A methionine lies exposed on a strand of U6 snRNA-associated Sm-like protein LSm5, in the middle of the site this minibinder covers. To one side are charged residues, and to the other a short helix rich in leucine.

The target sequence is: MATSTTDTNPSQLLPLELVDKCIGSRIHIVMKSDKEIVGTLLGFDDFVNMVLEDVVEFELTAEGRRVTKLDQILLNGNNITMLIPGSEGPEV

The starting binder, 85 residues long, is: SLKRKILKKQLKILLMTLKVKEATEEFLKEIEKEIEELLKFVKEFFGWSDEEFERIKNLLFRVVRRTYKKYPNAVIIAYFNLYNN

Computed backbone of the complex, before any changes:
Amino acid sequence: MATSTTDTNPSQLLPLELVDKCIGSRIHIVMKSDKEIVGTLLGFDDFVNMVLEDVVEFELTAEGRRVTKLDQILLNGNNITMLIPGSEGPEV
Amino acid sequence: SLKRKILKKQLKILLMTLKVKEATEEFLKEIEKEIEELLKFVKEFFGWSDEEFERIKNLLFRVVRRTYKKYPNAVIIAYFNLYNN
Repeated sequence: MATSTTDTNPSQLLPLELVDKCIGSRIHIVMKSDKEIVGTLLGFDDFVNMVLEDVVEFELTAEGRRVTKLDQILLNGNNITMLIPGSEGPEV
Repeated sequence: SLKRKILKKQLKILLMTLKVKEATEEFLKEIEKEIEELLKFVKEFFGWSDEEFERIKNLLFRVVRRTYKKYPNAVIIAYFNLYNN
């Protein structure tokens, strides 16, 4: 791709620039499904599909909030609603 | 096409850095208004029912208020990816 980088208006990248600054840091992600994910952001693509490590997943159930720990996950950007740098998510 | 023009508008960032010790109700209502405006756009784009719109709106409002109670200087990025749907 010889000339791709100069065709994009920098203002169209500002939201992703904020996400890019979170690489290597903890990020709190809110999903459409009432799941919340906290993990260390390893990377993301143009569709905001994200790879995270050292993940804690919070899910609200009828019996309370369930906490699941995962080593590494891939999140589909279609299910993401909010990103909150540095938040540790809900308290249990 | 119309869908392509709509796709270029889907990303909205609520970038707010507060130097105060806690968020005021006025501040929270302003953020909720911005989220609701984004969700109205998303609802029209995906054809959400009123029930789904209200469910997601209430989810996001709850998370926003919980977040600012604990992290008064939080940066919240509200995002809906229209390219993968």

Structures and binding changes here are computed rather than measured, reflecting how a model rates each variant's interface. At the start, the binder's third helix crosses that methionine, target Met82, while its C-terminal loop pairs backbone to backbone with target Thr81 and Leu83. Its first helix lies near target Pro15 and Leu18. Mutations are always in the binder, and the partners they touch are always in the target. Each mutant is made from, and compared with, the best design so far, called the working design.

Leu59Asn replaces a third-helix leucine that rests against target Asp34. Predicted affinity rises, and this mutant becomes the working design. The asparagine stays against Asp34 and adds a hydrogen bond to it, while binder Arg62 gains a salt bridge with target Glu36. In this pose, an amide is probably a better neighbour for a carboxylate than a hydrocarbon is.

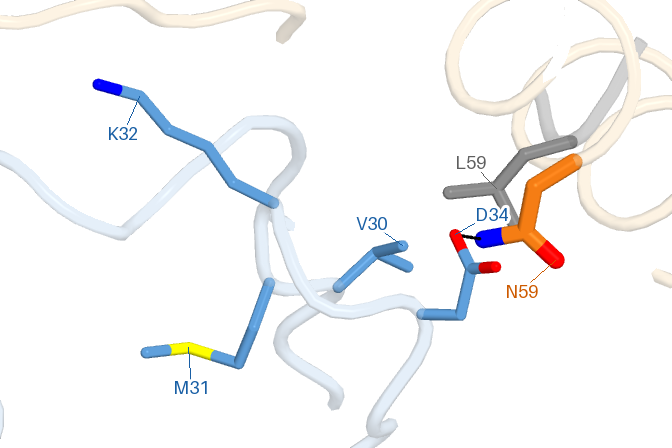
Leu59Asn beside target Lys32 and Asp34, with the old side chain in gray, the new one in orange and target residues in blue. Here and below, any dashes link polar atoms that lie close in one sampled model; the description keeps to bonds found in a majority of the models.

Leu15Asn/Leu60Ile changes a first-helix leucine with no consistent partner and a third-helix leucine seated on target Thr81 and Met82. The pair ranks lower and is set aside. Asn15 only grazes Gln12, and Ile60 keeps the old partners, but the binder shifts and its Asn59 loses contact with target Asp34. This mutant alone cannot say which mutation is responsible.

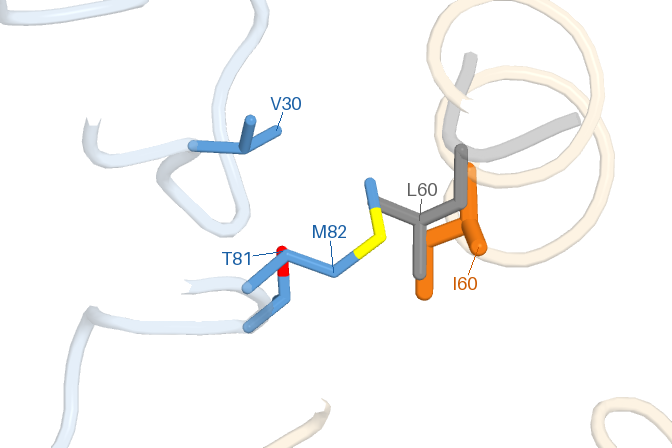
The Leu60Ile mutation of the pair, with target Val30, Thr81 and Met82.

Leu60Ile by itself changes only the side chain on target Thr81 and Met82. It is predicted to impair binding, so Leu60 stays. Again the partners are kept, the pose moves and the hydrogen bond from binder Asn59 disappears, which shows that this mutation suffices for a loss. Isoleucine branches closer to the backbone than leucine, so shape probably matters here as well as hydrophobicity.

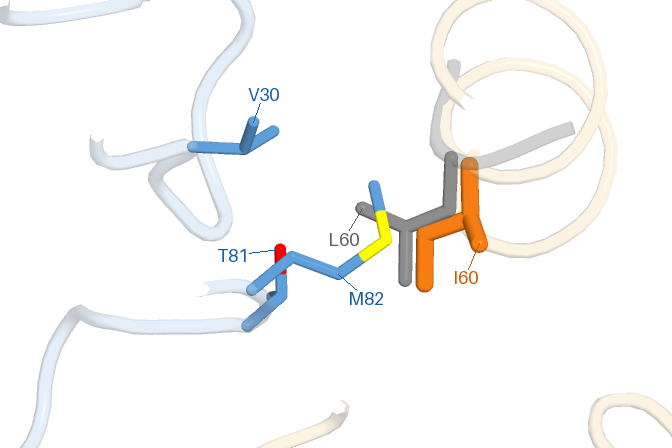
Leu60Ile alone, with target Val30, Thr81 and Met82.

Leu60Gln puts a polar amide in place of the same leucine on Thr81 and Met82. Predicted affinity falls sharply, and the mutation is dropped. The binder can no longer be placed reliably, so there are no new contacts to read. A plausible reason is that glutamine, pressed against methionine, gives up water without finding replacement hydrogen bonds.

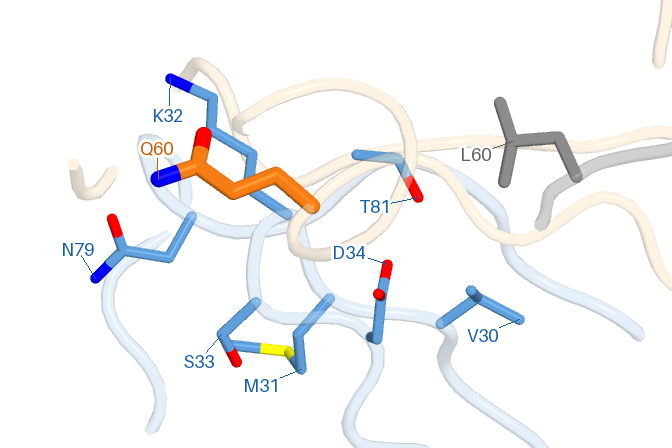
Leu60Gln overlaid on the working design's pose, near target Val30, Lys32 and Thr81.

Ala78Ser/Tyr79Arg lies in the binder's C-terminal loop. Ala78 only brushes target Thr81 and Met82, whereas Tyr79 lies against Val48 and Ile80, hydrogen-bonds to the backbone of Phe47 and pairs its own backbone with Thr81. The mutant is predicted to be severely damaging and is discarded. It yields no dependable pose. A charge among these nonpolar residues could be costly, though the serine's share cannot be separated out.

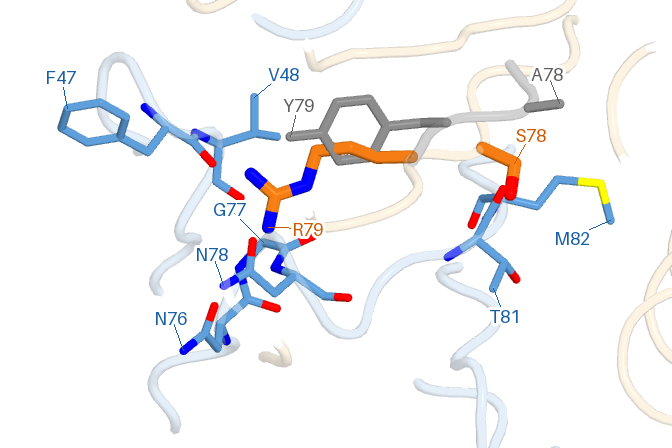
Ala78Ser/Tyr79Arg overlaid on the working design's pose, near target Phe47, Val48, Thr81 and Met82.

Leu11Ile/Tyr79Leu changes a first-helix leucine that has no stable contact, together with the tyrosine on target Val48 and Ile80. Predicted affinity increases greatly, and both mutations enter the working design. Leu79 keeps the backbone pairing with Thr81 and nestles among Leu16, Val48 and Leu83, while Ile11 meets Pro15. Elsewhere, binder Leu14 reaches target Leu18 and binder Lys70 forms a salt bridge with target Glu88, although binder Asn59 loses its hold on Asp34. A compact aliphatic residue at 79 may fit this hydrophobic patch better than a ring, but the gain belongs to the pair.

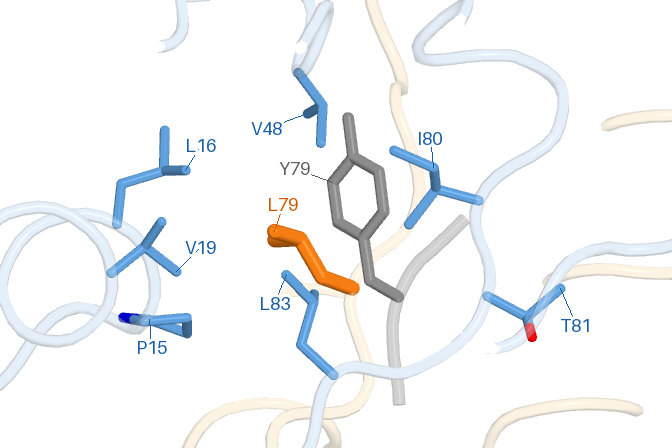
Tyr79Leu among target Leu16, Val48, Ile80, Thr81 and Leu83.

Leu14Val/Phe80Tyr shortens the leucine on target Pro15 and Leu18 and adds a hydroxyl to the ring on Thr81. It ranks much lower and is not kept. Tyr80 still touches Thr81, but Val14 has no lasting contact, the pose shifts and binder Ile77 leaves target Val19. Valine may be too short to anchor the first helix, though an effect of the tyrosine remains possible.

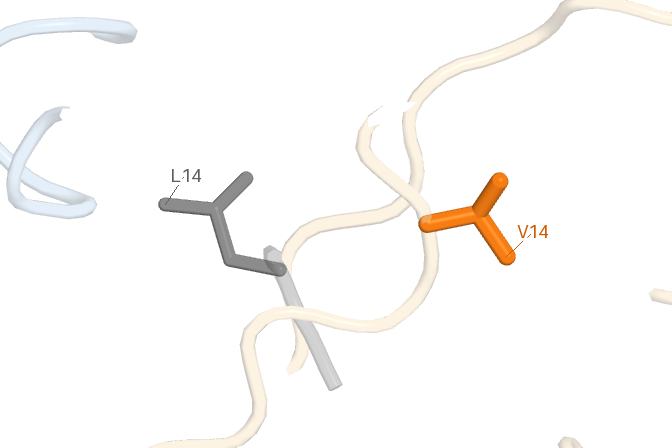
Leu14Val, with the earlier binder overlaid on the new pose and no target residue near enough to draw.

Leu15Met/Ala78Glu alters two residues with only glancing contacts, Leu15 at target Leu13 and Ala78 at Thr81 and Met82. Predicted affinity decreases steeply, and the working design stands. Met15 finds no regular partner. Glu78 forms a salt bridge with Lys32 and hydrogen bonds with Thr81, but the binder moves, its Arg55 and Ile56 let go of Lys32, and its Leu14 leaves target Leu18. The glutamate may win its new partners at the expense of the wider fit, so a new salt bridge is best judged alongside whatever is lost.

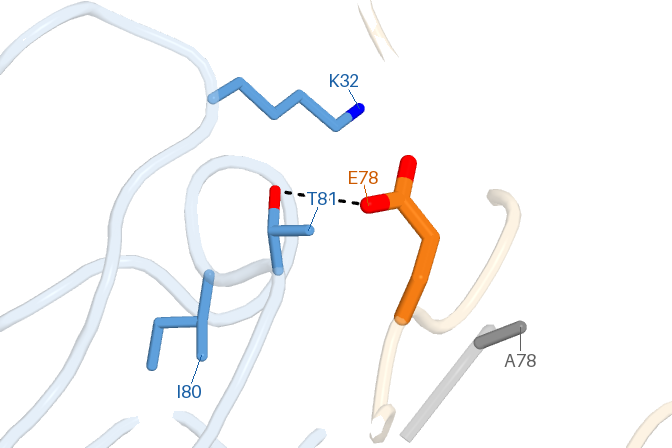
Ala78Glu with target Lys32, Ile80 and Thr81, the earlier binder overlaid on the new pose.

Val63Arg/Thr67Met lengthens two third-helix residues, the valine on target Val30 and Met82 and the threonine on Ile84. The combination is predicted to impair binding strongly and is rejected. Arg63 bonds to Glu36 and the backbone of Asp34 but no longer covers Met82, and Met67 touches His28 and Ile84. Meanwhile binder Arg62 loses target Glu36, and binder Lys70 and Tyr71 lose target Glu88. The longer side chains probably compete with or displace their neighbours, though neither is tested alone.

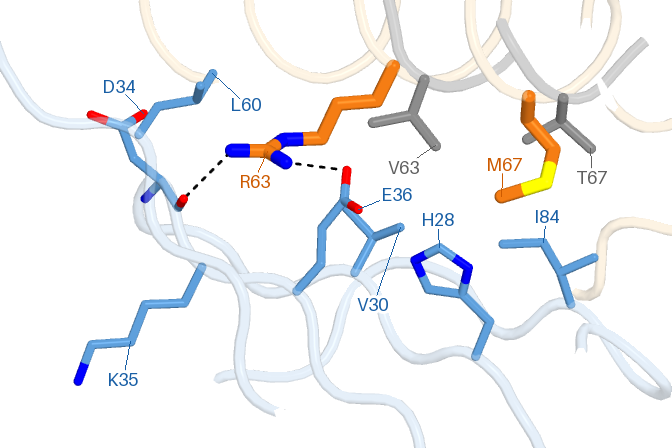
Val63Arg/Thr67Met facing target His28, Val30, Asp34, Glu36 and Ile84.

Ile11Ala/Leu15Arg trims the isoleucine on target Pro15 and puts a charge where leucine skims Leu13. The pair is predicted to be tolerated, with no gain to carry forward. Ala11 now scarcely reaches Pro15, and Arg15 only grazes Gln12. Since the bulk of Ile11 seems dispensable, Leu79 looks the likelier source of their earlier joint gain.

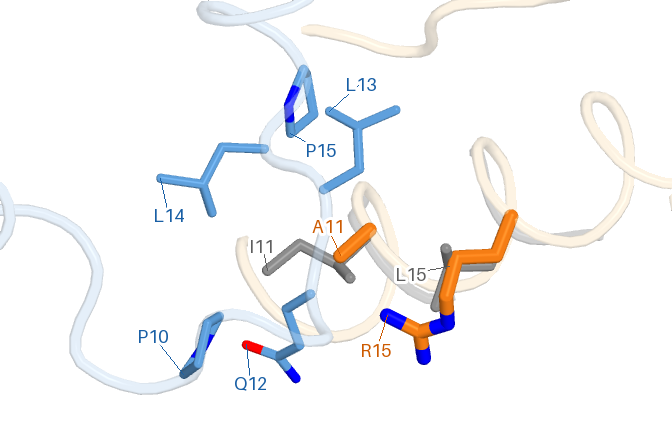
Ile11Ala/Leu15Arg beside target Gln12, Leu13 and Pro15.

Leu15Glu gives the opposite charge to the position that brushes target Leu13. Predicted affinity is essentially unchanged, and leucine is retained. Glu15 makes no persistent contact, which suggests that it can stay in water, where a charge costs little.

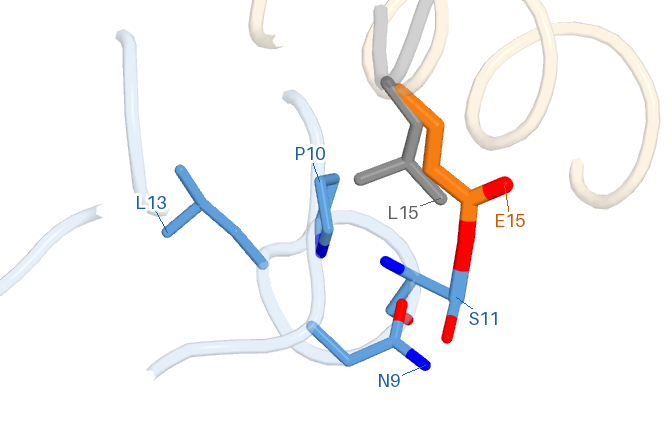
Leu15Glu near target Asn9, Pro10, Ser11 and Leu13.

Tyr71Phe/Asn81Ser changes two polar loop residues. Tyr71 rests on target Ser87 and hydrogen-bonds to the backbone of Glu88; Asn81 touches Phe47 and Val48 and hydrogen-bonds to Asn78 and the Phe47 backbone. Predicted affinity falls, so neither mutation is kept. Phe71 stays on Ser87 but, lacking the hydroxyl, loses the bond to Glu88. Ser81 keeps Val48 and the bond to Phe47 but no longer reaches Asn78. Either missing hydrogen bond, or both, could explain the decline.

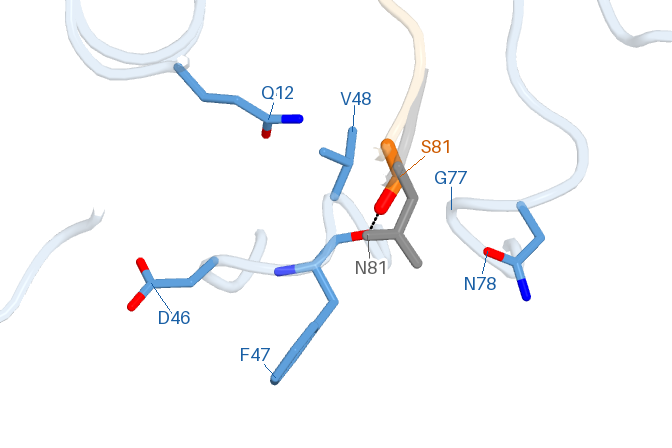
Asn81Ser with target Phe47, Val48, Gly77 and Asn78.

Ile77Tyr replaces a loop residue that sits among target Pro15, Leu18, Val19, Leu83 and Pro85 and pairs its backbone with Leu83. The mutation is predicted to be damaging, and isoleucine stays. Tyrosine keeps the pairing and most of the partners but loses Pro15, and binder Val63 comes off target Met82. A long, flat ring probably fills this hollow less neatly than a branched aliphatic chain.

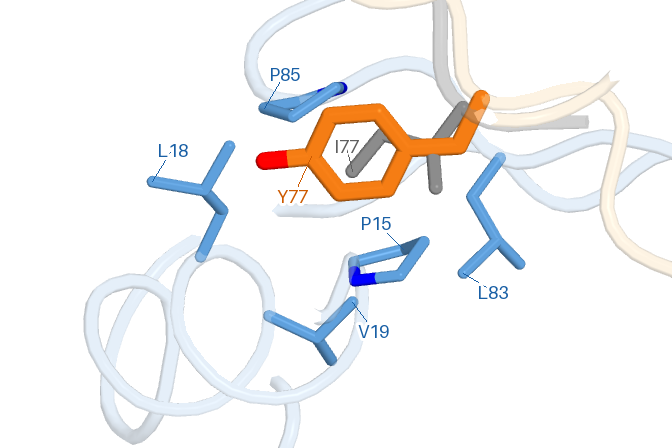
Ile77Tyr among target Pro15, Leu18, Val19, Leu83 and Pro85.

Ala78Leu enlarges the alanine that lightly touches target Thr81 and Met82. It ranks about level with the working design and is not adopted. Leu78 settles against Met82 and binder Ile76 gains target Ile84, while the salt bridge from binder Lys70 to Glu88 is lost. There seems to be room here, so size alone is unlikely to explain the results with serine or glutamate at this position.

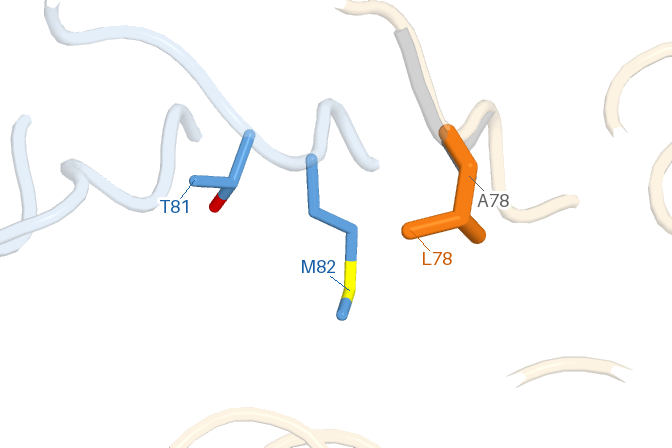
Ala78Leu next to target Thr81 and Met82.

Leu15Gln places a neutral amide at the edge of target Leu13, where leucine makes only faint contact. Predicted affinity holds steady, and the working design is unchanged. Gln15 lies against Gln12 and hydrogen-bonds to the backbone of Leu13. Such a peripheral bond probably does little more than replace one with water.

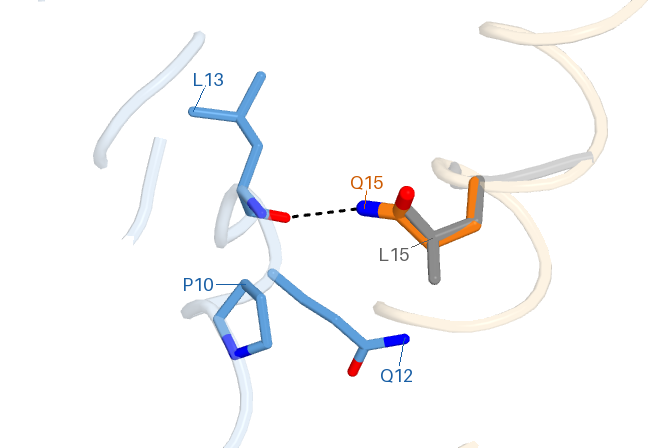
Leu15Gln beside target Pro10, Gln12 and Leu13.

Leu79Phe/Phe80Glu puts a ring in place of the leucine among target Leu16, Val48 and Leu83, and an acid in place of the ring on Thr81. The mutant ranks far lower and is discarded. Phe79 keeps Val48 and the backbone pairing but misses Leu16 and Leu83, as tyrosine did. Glu80 trades Thr81 for a salt bridge with Lys32, and binder Leu14 and Ile77 lose contacts on the target's helix. This fits a preference for an aliphatic residue at 79, although the glutamate may contribute too.

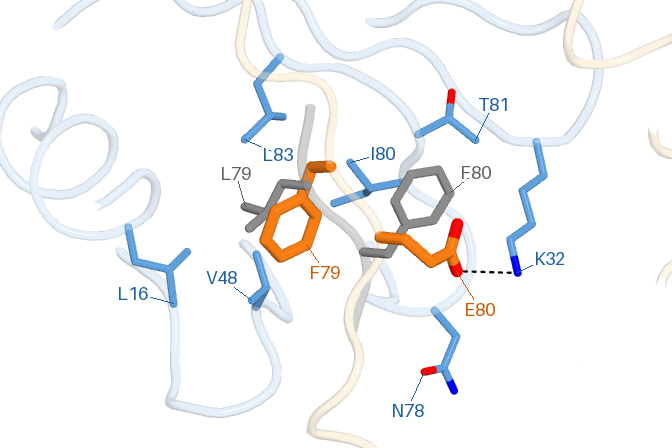
Leu79Phe/Phe80Glu with target Leu16, Lys32, Val48, Thr81 and Leu83.

Asn59Leu restores the original leucine where asparagine now only skirts target Val30, Met31, Ser33 and Asp34. The reversal is predicted to be tolerated, and Asn59 remains. Leu59 leans on Val30, while binder Arg62 loses target Glu36 and binder Val63 loses Met82. The asparagine's earlier advantage probably lapsed along with its hydrogen bond to Asp34: what a residue is worth depends on the design around it.

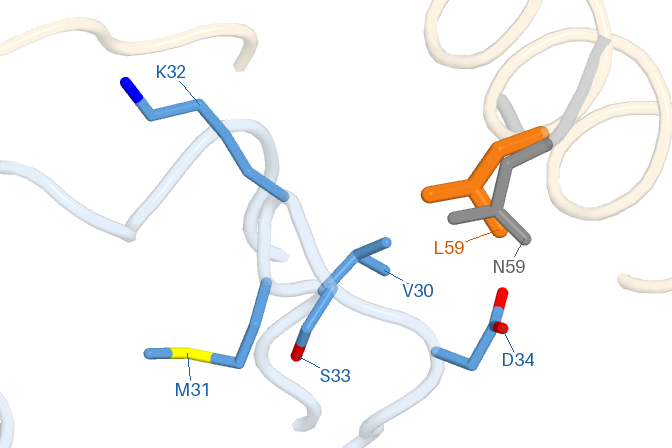
Asn59Leu near target Val30, Met31, Lys32, Ser33 and Asp34.

Val63Ile adds one carbon to the valine on target Val30 and Met82. Predicted affinity stays about the same, so valine is kept. Ile63 holds both partners and also touches Glu36, which loses its salt bridge with binder Arg62. Modest growth seems acceptable when the side chain remains nonpolar.

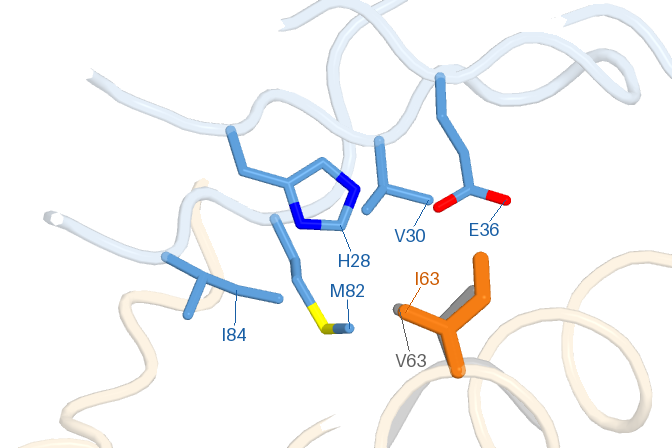
Val63Ile facing target Val30, Glu36 and Met82.

Arg66Ser/Leu79Ile removes an arginine that pairs with target Glu36 and rests on Pro90, and reshapes the leucine among Leu16, Val48 and Leu83. The mutant ranks about the same and is not carried forward. Ser66 has no settled contact, whereas Ile79 keeps all of leucine's partners and its backbone pairing. Unless the two effects cancel, the arginine's salt bridge is dispensable and either aliphatic isomer suits position 79.

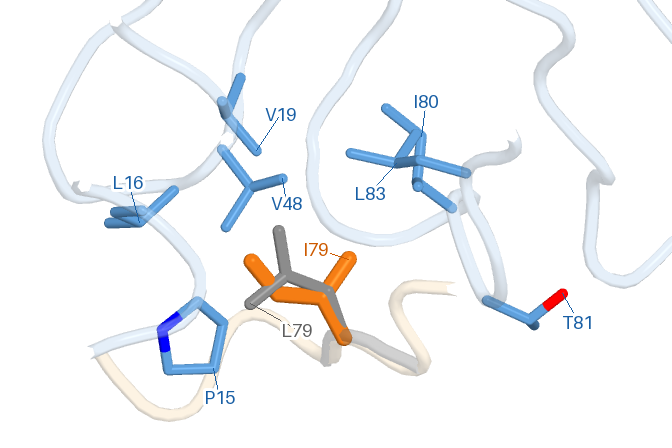
Leu79Ile among target Leu16, Val48, Thr81 and Leu83.

The best design overall is Leu11Ile/Asn59 with Leu79, that is, Leu11Ile/Leu59Asn/Tyr79Leu. It ranks far higher than the starting binder, and its interface is predicted with confidence.

Its sequence is: SLKRKILKKQIKILLMTLKVKEATEEFLKEIEKEIEELLKFVKEFFGWSDEEFERIKNNLFRVVRRTYKKYPNAVIIALFNLYNN

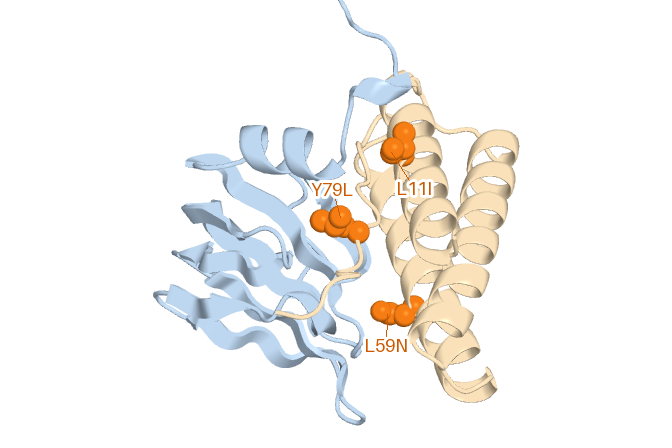
The whole final complex, with the target in pale blue, the binder in pale orange and the side chains changed by Leu11Ile/Leu59Asn/Tyr79Leu as orange spheres.

The predictions favor a binder whose C-terminal loop pairs with the backbone of target Thr81 and Leu83 and presents branched aliphatic side chains to the hydrophobic surface alongside: isoleucine at binder position 77, and leucine or isoleucine at 79. Over target Met82, they favor leucine specifically at binder position 60 and valine or isoleucine at 63. Evidence from paired mutations also supports keeping binder Leu14 against the target's helix, Phe80 on target Thr81, and the hydrogen-bonding side chains of binder Tyr71 and Asn81. Binder position 15 accepts polar and charged residues, and in the final setting positions 11, 59, 66 and 78 each allow some change.

The predictions disfavor glutamine or isoleucine at binder position 60 and tyrosine at 77. Less certainly, because they come from paired mutations, they also argue against a ring or a charge at 79, acids at 78 or 80, and long side chains at 63 and 67. Above all, they favor keeping the hydrophobic contacts intact over gaining a salt bridge to target Lys32 or Glu36 at their expense.